# A nanobody against a DUF4440 domain protein

The target is a DUF4440 domain-containing protein from an Acidobacteriota bacterium. Its site combines helices, strands and loops, with aromatic and aliphatic side chains alongside polar and charged ones. The binder is a nanobody of 115 residues.

Target sequence: MVESSEEDAKQKTGWGKAAKVSLGVLGGLSLLMGYISAAGMKESEIEADARRPVDDFFSALNARDLERGRRTLHYPHIQIAGSDVSILQDPESFQIDFQALAGEGWTYSTLDSCTMRQFCEDKVHFELQFSMHQANDSRYATYQALWVVTCLDGVWGVQCRSIFPSGLRFS

Starting nanobody: QVQLQESGGGLVQPGGSLRLSCAASGSISLGMNRGWYRQPPGKQREWVATIHGFGSVKYADSVKGRFAISRDNAKNTVYLQMNDLKPEDTAVYYCNARIDFFESWGQGTQVTVSS

Predicted structure:
């Protein structure tokens, strides 16, 4: 009694190869499209998640809500203003005197642009511009900045704010 | 980290003058705004004057024409010249340094205007 391994191999090889090759090509294209879509969705999710503490920071300060503003930051938090560096070890170290800020003419800020320049799963570099406005809505200061947003234990927060002085020009 | 120290406060008669100084220790960015604030007895801290990083100045209405803010970058020092002082100018005067939301404050100097 001889089971035909040649017939089984012929059917499996001929039919299986054609089906595997055709399925492999279609499966490969489907996996590539799925990979491209998943990579695009992951990048979009990272940007959206990292943007949240940035948007919340400006919203909190415009509402004069210092505690909500503090919660958008990670600690230790690094501030770089021109060449001046400060490290805020805890939320209490982040202070804004809103009455004093209003004395300089401030009423609210706008986030004019926020562009993700570099990213990975747990870190984003945003290039941003924001402006300071008076009560009559006139813009009196505009800053260019780099903000570093990190994900620590599943929580996105602003780890570093690096800011150019207002009115700096490069020629 | 920038540290600020005010000096020049004291007791003065109405109509008199004082010059407050705010020295900064360490390097300070030329882009930082420097300001003076005051806290009268039992009242909230109020803005007095600002000199912006690019040299423009602003004053509260209550001190315009009487107070002058100036800066000496070589000495890292900001001044508040206070003329024609009134009893209502009695307060603890604080200086600050700010760029956007980054700020540092001094400890304050007492100014008392009374006869």
């Amino acid at each position: 009694m001889v089971e035909s391994s040649e017939e089984d191999a012929k059917q499996k090889t001929g039919w299986g190869k054609a089906a595997k090759v055709s399925l492999g090509v279609l499966g490969g294209l489907s996996l590539l499209m799925g990979y491209i879509s998943a990579a695009g969705m992951k990048e979009s999710e990272i940007e959206a998640d990292a943007r949240r503490p940035v948007d919340d920071f400006f919203s909190a300060l415009n509402a004069r809500d210092l505690e909500r503003g503090r919660r958008t930051l990670h600690y230790p938090h690094i501030q770089i203003a021109g060449s001046d560096v400060s490290i805020l070890q805890d939320p209490e170290s982040f202070q804004i005197d809103f009455q004093a800020l209003a004395g300089e003419g401030w009423t609210y800020s706008t986030l004019d642009s926020c562009t993700m320049r570099q990213f990975c799963e747990d870190k984003v570099h945003f290039e941003l511009q924001f402006s300071m406005h008076q009560a009559n809505d006139s813009r009196y200061a505009t800053y260019q900045a780099l903000w570093v947003v990190t994900c620590l234990d599943g929580v996105w927060g602003v780890q570093c704010r690096s800011i150019f002085p207002s009115g700096l020009r490069f020629s | 980290q920038v540290q600020l120290q005010e000096s020049g406060g004291g007791l003065v008669q109405p109509g008199g003058s004082l010059r407050l100084s705010c020295a900064a220790s360490g390097s300070i960015s030329l882009g930082m705004n420097r300001g003076w604030y005051r806290q009268p007895p039992g009242k909230q801290r109020e803005w007095v004057a600002t000199i912006h990083g690019f040299g423009s100045v602003k004053y509260a209405d209550s001190v315009k024409g009487r107070f002058a803010i100036s800066r000496d970058n070589a000495k890292n020092t900001v001044y508040l010249q206070m003329n024609d002082l009134k009893p209502e100018d009695t307060a603890v005067y604080y200086c600050n340094a700010r760029i956007d939301f980054f700020e540092s404050w001094g400890q304050g100097t007492q100014v008392t205007v009374s006869s």

Residues are numbered sequentially along each chain, not by an antibody convention. All structures and binding effects described here are computational predictions rather than laboratory measurements. Each mutant is made from, and compared with, the running best, which at first is the starting nanobody.

1. Taken alone, aspartate in place of Phe102 in CDR3 is predicted to bind about as tightly as the running best. The ring lies against target Gln79 and Ala81. Aspartate keeps the first contact, loses the second and forms a salt bridge with target Arg161. The charge pair may offset the lost nonpolar contact, and the swap is not kept.

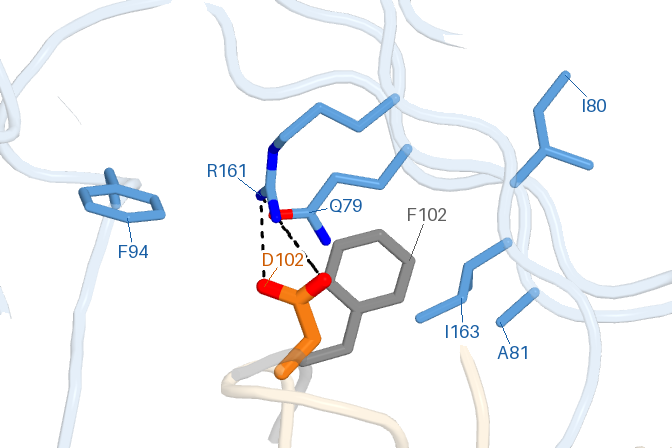
Aspartate in place of Phe102 near target Gln79, Ala81 and Arg161, with the old side chain gray, the new one orange and target residues blue. Throughout, dashed lines are the polar contacts of just the one model drawn; some don't hold up in repeat predictions, and the text doesn't count them.

2. Tyrosine in place of Gly31 in CDR1 is predicted to strengthen binding. Glycine only grazes target Pro165, whereas tyrosine rests against it, a common pairing of aromatic and proline rings that probably accounts for some of the gain. Binder Ile28, His52 and Phe54 also gain contacts, while binder Trp105 loses touch with target Asp97. This mutant becomes the running best.

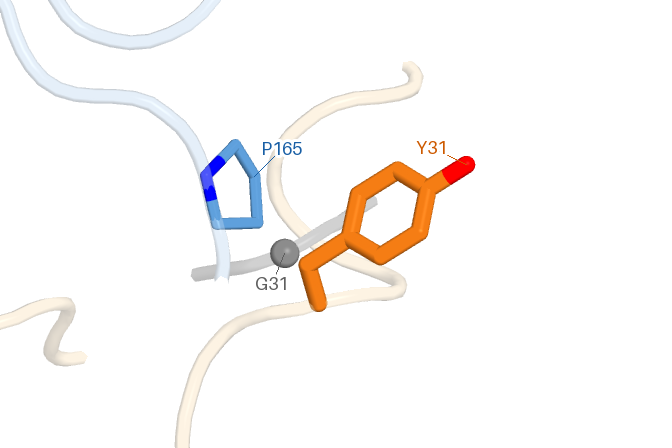
Tyrosine in place of Gly31, with target Pro165.

3. With aspartate in place of Asn33 in CDR1, the nanobody seems in the model to bind far less strongly. Asparagine donates a hydrogen bond to target Glu104. Aspartate has almost the same shape, but ordinarily cannot donate that bond and brings a negative charge close to the glutamate. Repulsion is the likely cause, and Asn33 stays.

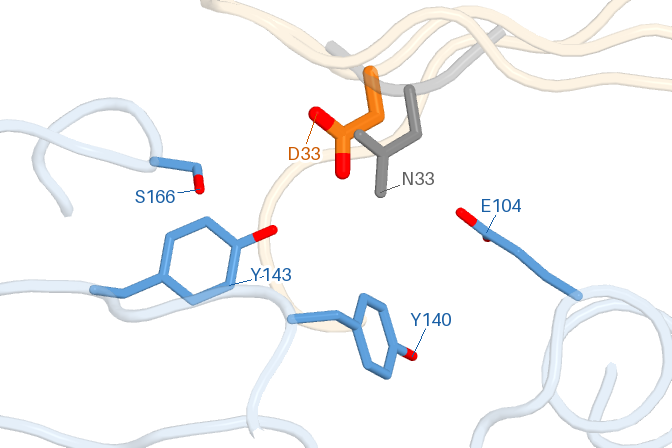
Aspartate in place of Asn33, with target Glu104, Tyr140 and Tyr143.

4. For phenylalanine in place of Arg98 in CDR3, the computed verdict is a greatly impaired binder. Arginine lies against target Leu101 and forms a salt bridge with target Glu104. The mutant has no reliable pose, so its contacts are unknown, but a phenyl ring cannot supply the charge pairing. The swap is dropped.

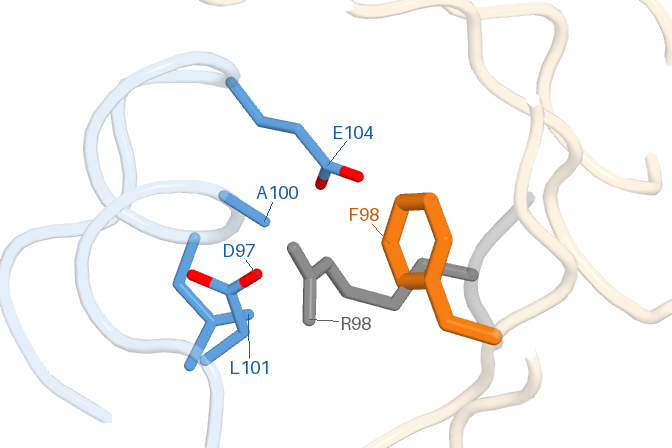
Phenylalanine in place of Arg98, with target Ala100, Leu101 and Glu104.

5. Here aspartate in place of Phe101 in CDR3 sharply lowers predicted binding. The ring occupies a hydrophobic pocket formed by target Phe57, Leu61, Ile96, Leu101, Trp106 and Met132. The mutant cannot be placed on the target with confidence. A carboxylate would presumably fill this pocket poorly and be costly to strip of water, and Phe101 is retained.

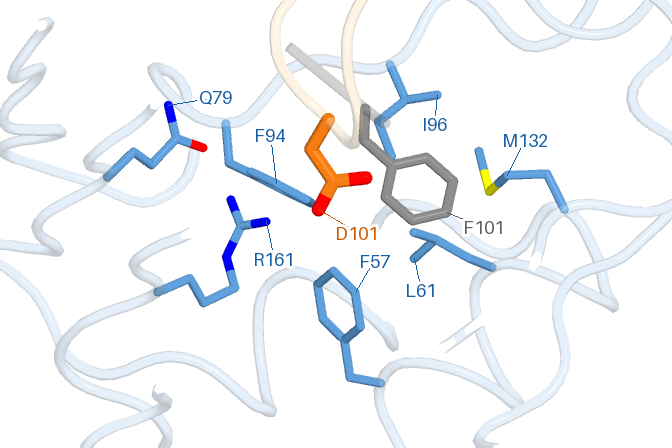
Aspartate in place of Phe101, laid onto the earlier design's pose, with target Phe57, Leu61, Ile96 and Met132.

6. Expected binding with glycine in place of Asp100 in CDR3 is better than that of the running best. Aspartate presses against target Phe130, Tyr143 and Ile163, and its backbone hydrogen bonds to that tyrosine. Glycine keeps only the backbone bond, but binder Ile99 now reaches target Ile163, and binder Phe101 adds target Phe58 and Ser109. Clearing a side chain from these largely nonpolar surroundings may let the loop seat more fully. The swap is carried forward.

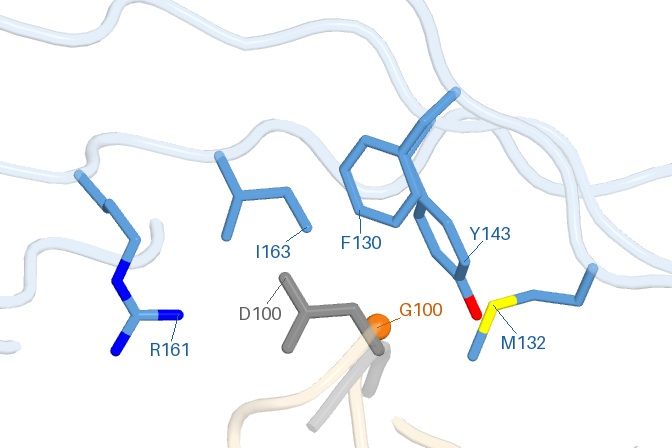
Glycine in place of Asp100, with target Phe130, Tyr143 and Ile163.

7. Taken together, serine in place of Arg98, isoleucine in place of Phe102 and tryptophan in place of Glu103, all in CDR3, are predicted to bind far less tightly. Serine makes no lasting contact, so the salt bridge to target Glu104 disappears. Isoleucine keeps target Gln79, Arg161 and Ile163 but loses Ile80 and Ala81. Tryptophan still meets target Ile96 but lacks the glutamate's hydrogen bond to the backbone of target Asp97. Binder Tyr31, Tyr37 and Arg45 also lose interactions, though others appear. Losing the arginine is a plausible cause, but the swaps cannot be separated, and none is kept.

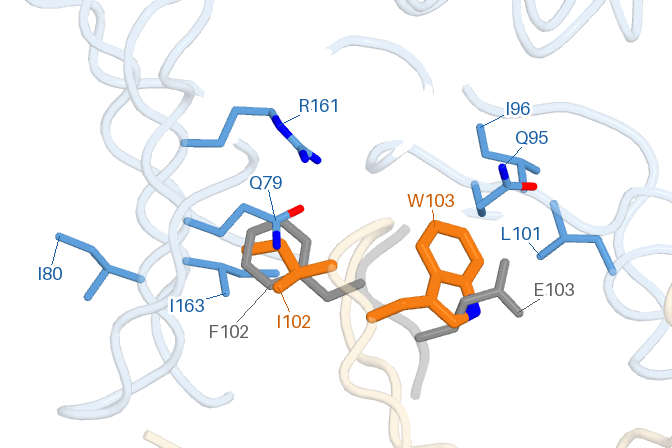
Isoleucine in place of Phe102 and tryptophan in place of Glu103, with target Gln79, Ile96, Arg161 and Ile163.

8. Threonine in place of Ile28 in CDR1, with isoleucine in place of Phe102 and valine in place of Glu103, is predicted to leave binding about unchanged. Threonine gives up target Ala81 and Pro165 and only brushes Ser83. Isoleucine holds target Gln79, Ala81 and Ile163, while valine trades target Ile96 and Asp97 for a faint touch on Gln95. New contacts from binder Val2, Ser27 and Tyr37 may compensate. These positions appear tolerant, at least in combination, and the running best stands.

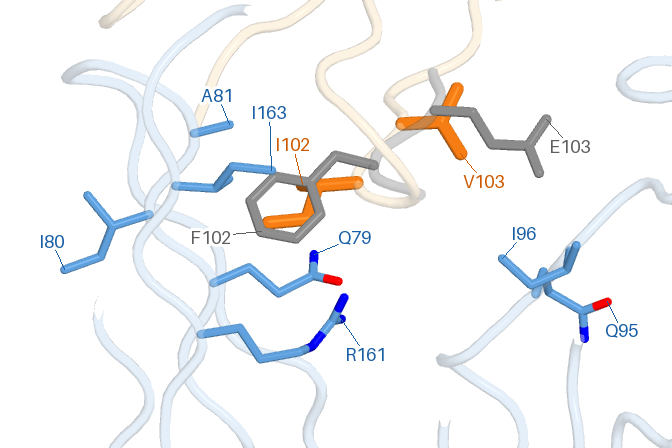
Isoleucine in place of Phe102 and valine in place of Glu103, with target Gln79, Ala81, Gln95 and Ile163.

9. With arginine in place of Leu30 in CDR1, and methionine in place of His52 and alanine in place of Gly53 in CDR2, the nanobody seems in the model to bind more strongly. None of the old residues holds a steady contact, and of the new ones only methionine does, laying its flexible nonpolar chain against target Tyr140. Binder Phe54 also meets target Ser166, and binder Lys58 hydrogen bonds to the backbone of target Glu104. No single swap can be credited, and all three enter the running best.

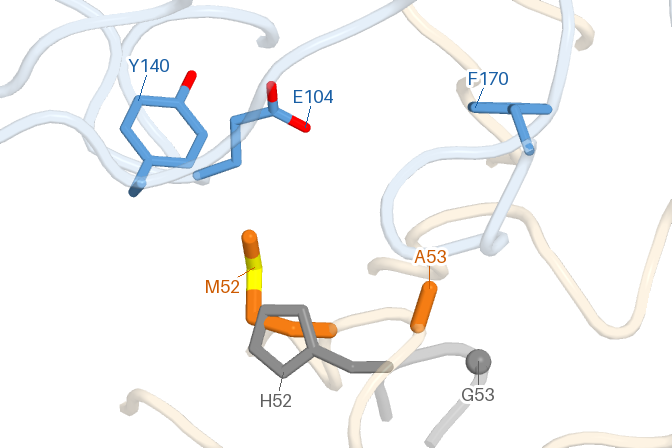
Methionine in place of His52 and alanine in place of Gly53, with target Glu104 and Tyr140.

10. For tyrosine in place of Ile99 in CDR3, the computed verdict is an impaired binder. Isoleucine nestles among target Tyr143, Ile163 and Pro165. Tyrosine leaves Tyr143 but adds target Ala81 and Phe164, hydrogen bonding to the latter's backbone. Meanwhile binder Gln1 loses a backbone bond with target Val85. The contacts do not clearly explain the decline, though isoleucine may simply fit better. It stays.

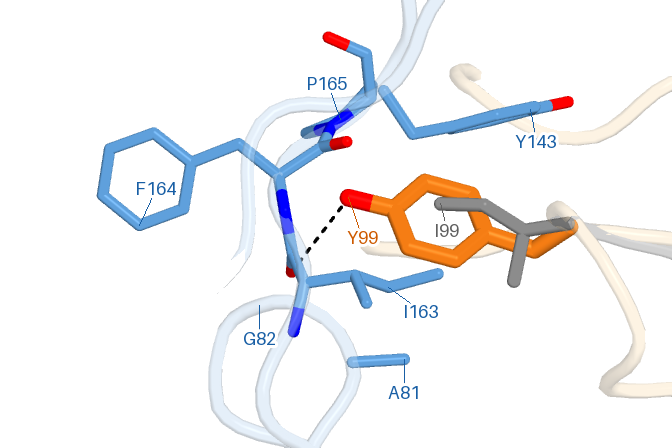
Tyrosine in place of Ile99, with target Ala81, Tyr143, Phe164 and Pro165.

11. Here phenylalanine in place of Arg98, now made in the current running best, lowers predicted binding. This time there is a pose, in which the ring keeps target Leu101 and adds Met132. However, the salt bridge to target Glu104 is gone, as is the bond from binder Gly100 to target Tyr143. Added nonpolar contact apparently cannot replace these polar links, and Arg98 stays.

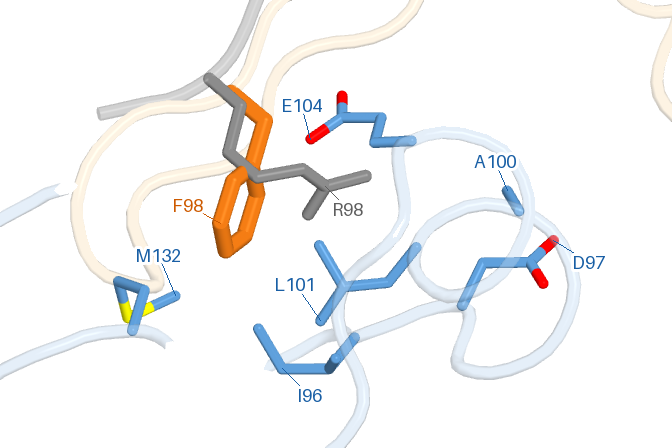
Phenylalanine in place of Arg98, with target Leu101, Glu104 and Met132.

12. Expected binding with proline in place of Ile99 is far worse than that of the running best. Proline keeps target Ile163 and Pro165 but, like tyrosine, loses Tyr143. Despite some gains elsewhere, binder Asn33 loses its bond to target Glu104, and binder Phe101 no longer reaches target Phe58. Proline's constrained backbone may distort the loop, and the swap is dropped.

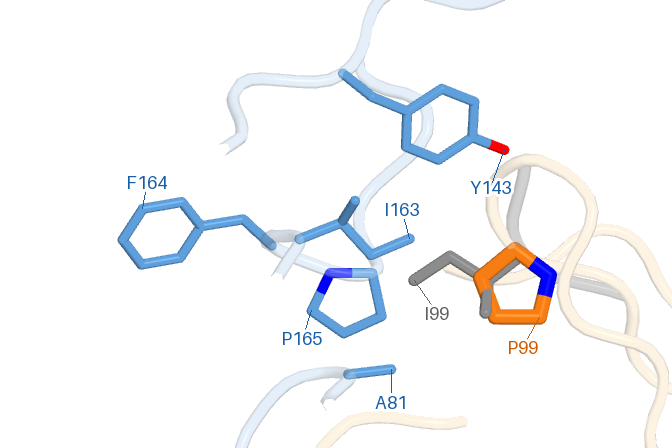
Proline in place of Ile99, with target Tyr143, Ile163 and Pro165.

13. Taken alone, leucine in place of Gly100 is predicted to bind far less tightly. Glycine hydrogen bonds to target Tyr143 through its backbone, whereas the mutant yields no trustworthy pose. Since both aspartate and leucine fare worse than glycine, the position probably needs little bulk or an adaptable backbone, rather than a nonpolar side chain. Gly100 stays.

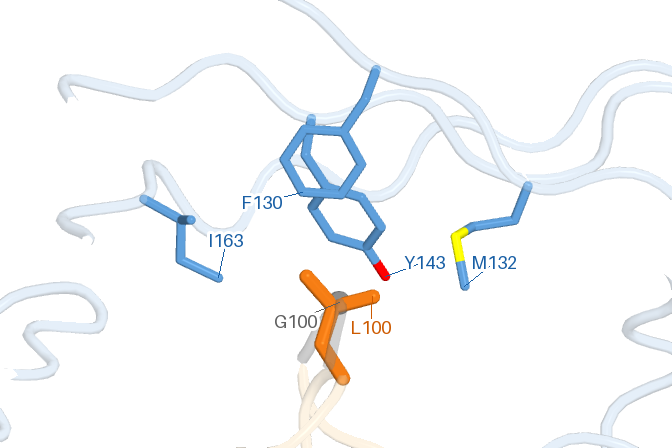
Leucine in place of Gly100, with target Phe130, Met132, Tyr143 and Ile163.

14. Glutamate in place of Asn33 is predicted to weaken binding. As with aspartate, the hydrogen bond to target Glu104 gives way to neighboring negative charges. Both acids thus point to repulsion at this spot, and the swap is not kept.

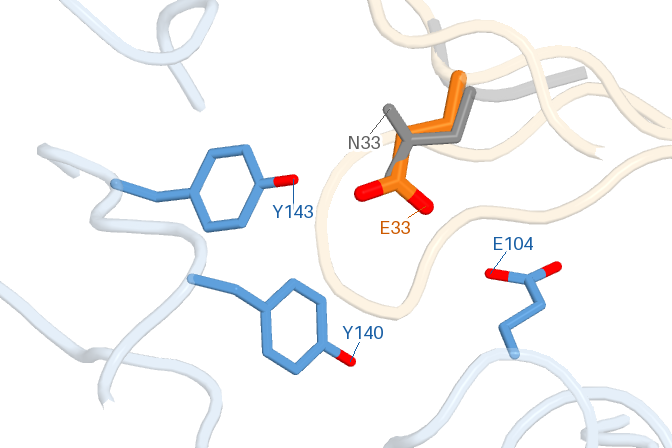
Glutamate in place of Asn33, with target Glu104, Tyr140 and Tyr143.

15. With arginine in place of Tyr31, glutamate in place of Lys58 in CDR2 and proline in place of Phe102, the nanobody seems in the model to bind far less strongly. The swaps remove the ring beside target Pro165, the donor to the backbone of target Glu104, and the ring against target Gln79, Ala81, Arg161 and Ile163. With no dependable pose, the loss cannot be assigned among them. None is kept.

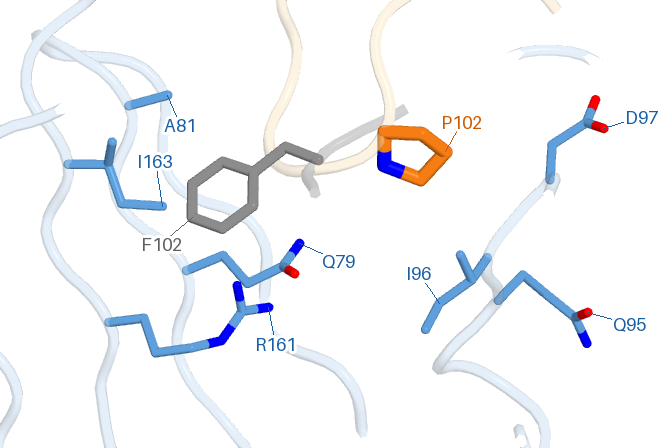
Proline in place of Phe102, with target Gln79, Ala81, Arg161 and Ile163.

The best design overall is mutant 9, which differs from the start by Arg30, Tyr31, Met52, Ala53 and Gly100. It is predicted to bind far better than the starting nanobody, and its interface is modelled with confidence.

Final nanobody: QVQLQESGGGLVQPGGSLRLSCAASGSISRYMNRGWYRQPPGKQREWVATIMAFGSVKYADSVKGRFAISRDNAKNTVYLQMNDLKPEDTAVYYCNARIGFFESWGQGTQVTVSS

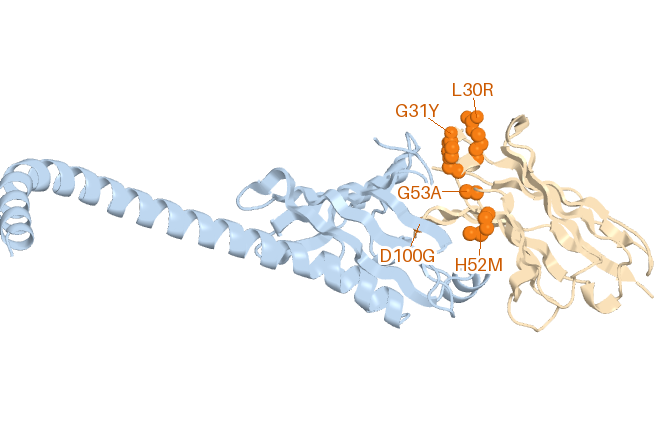
The whole final complex, with the target pale blue, the binder pale orange and the side chains that differ from the start as orange spheres.

The predictions favor a binder centered on CDR3, with Phe101 in the target's hydrophobic pocket, glycine at binder position 100 and isoleucine at 99. Target Glu104 is best met by a positive charge, binder Arg98, and a neutral hydrogen bond donor, binder Asn33. An aromatic ring at binder position 31 suits target Pro165, and the set of Arg30, Met52 and Ala53 is favored as a group. Binder position 102 accepts either a ring or an acid paired with target Arg161. The predictions disfavor acids at binder positions 33 and 101, loss of the arginine at 98, bulk at 100, and tyrosine or proline at 99.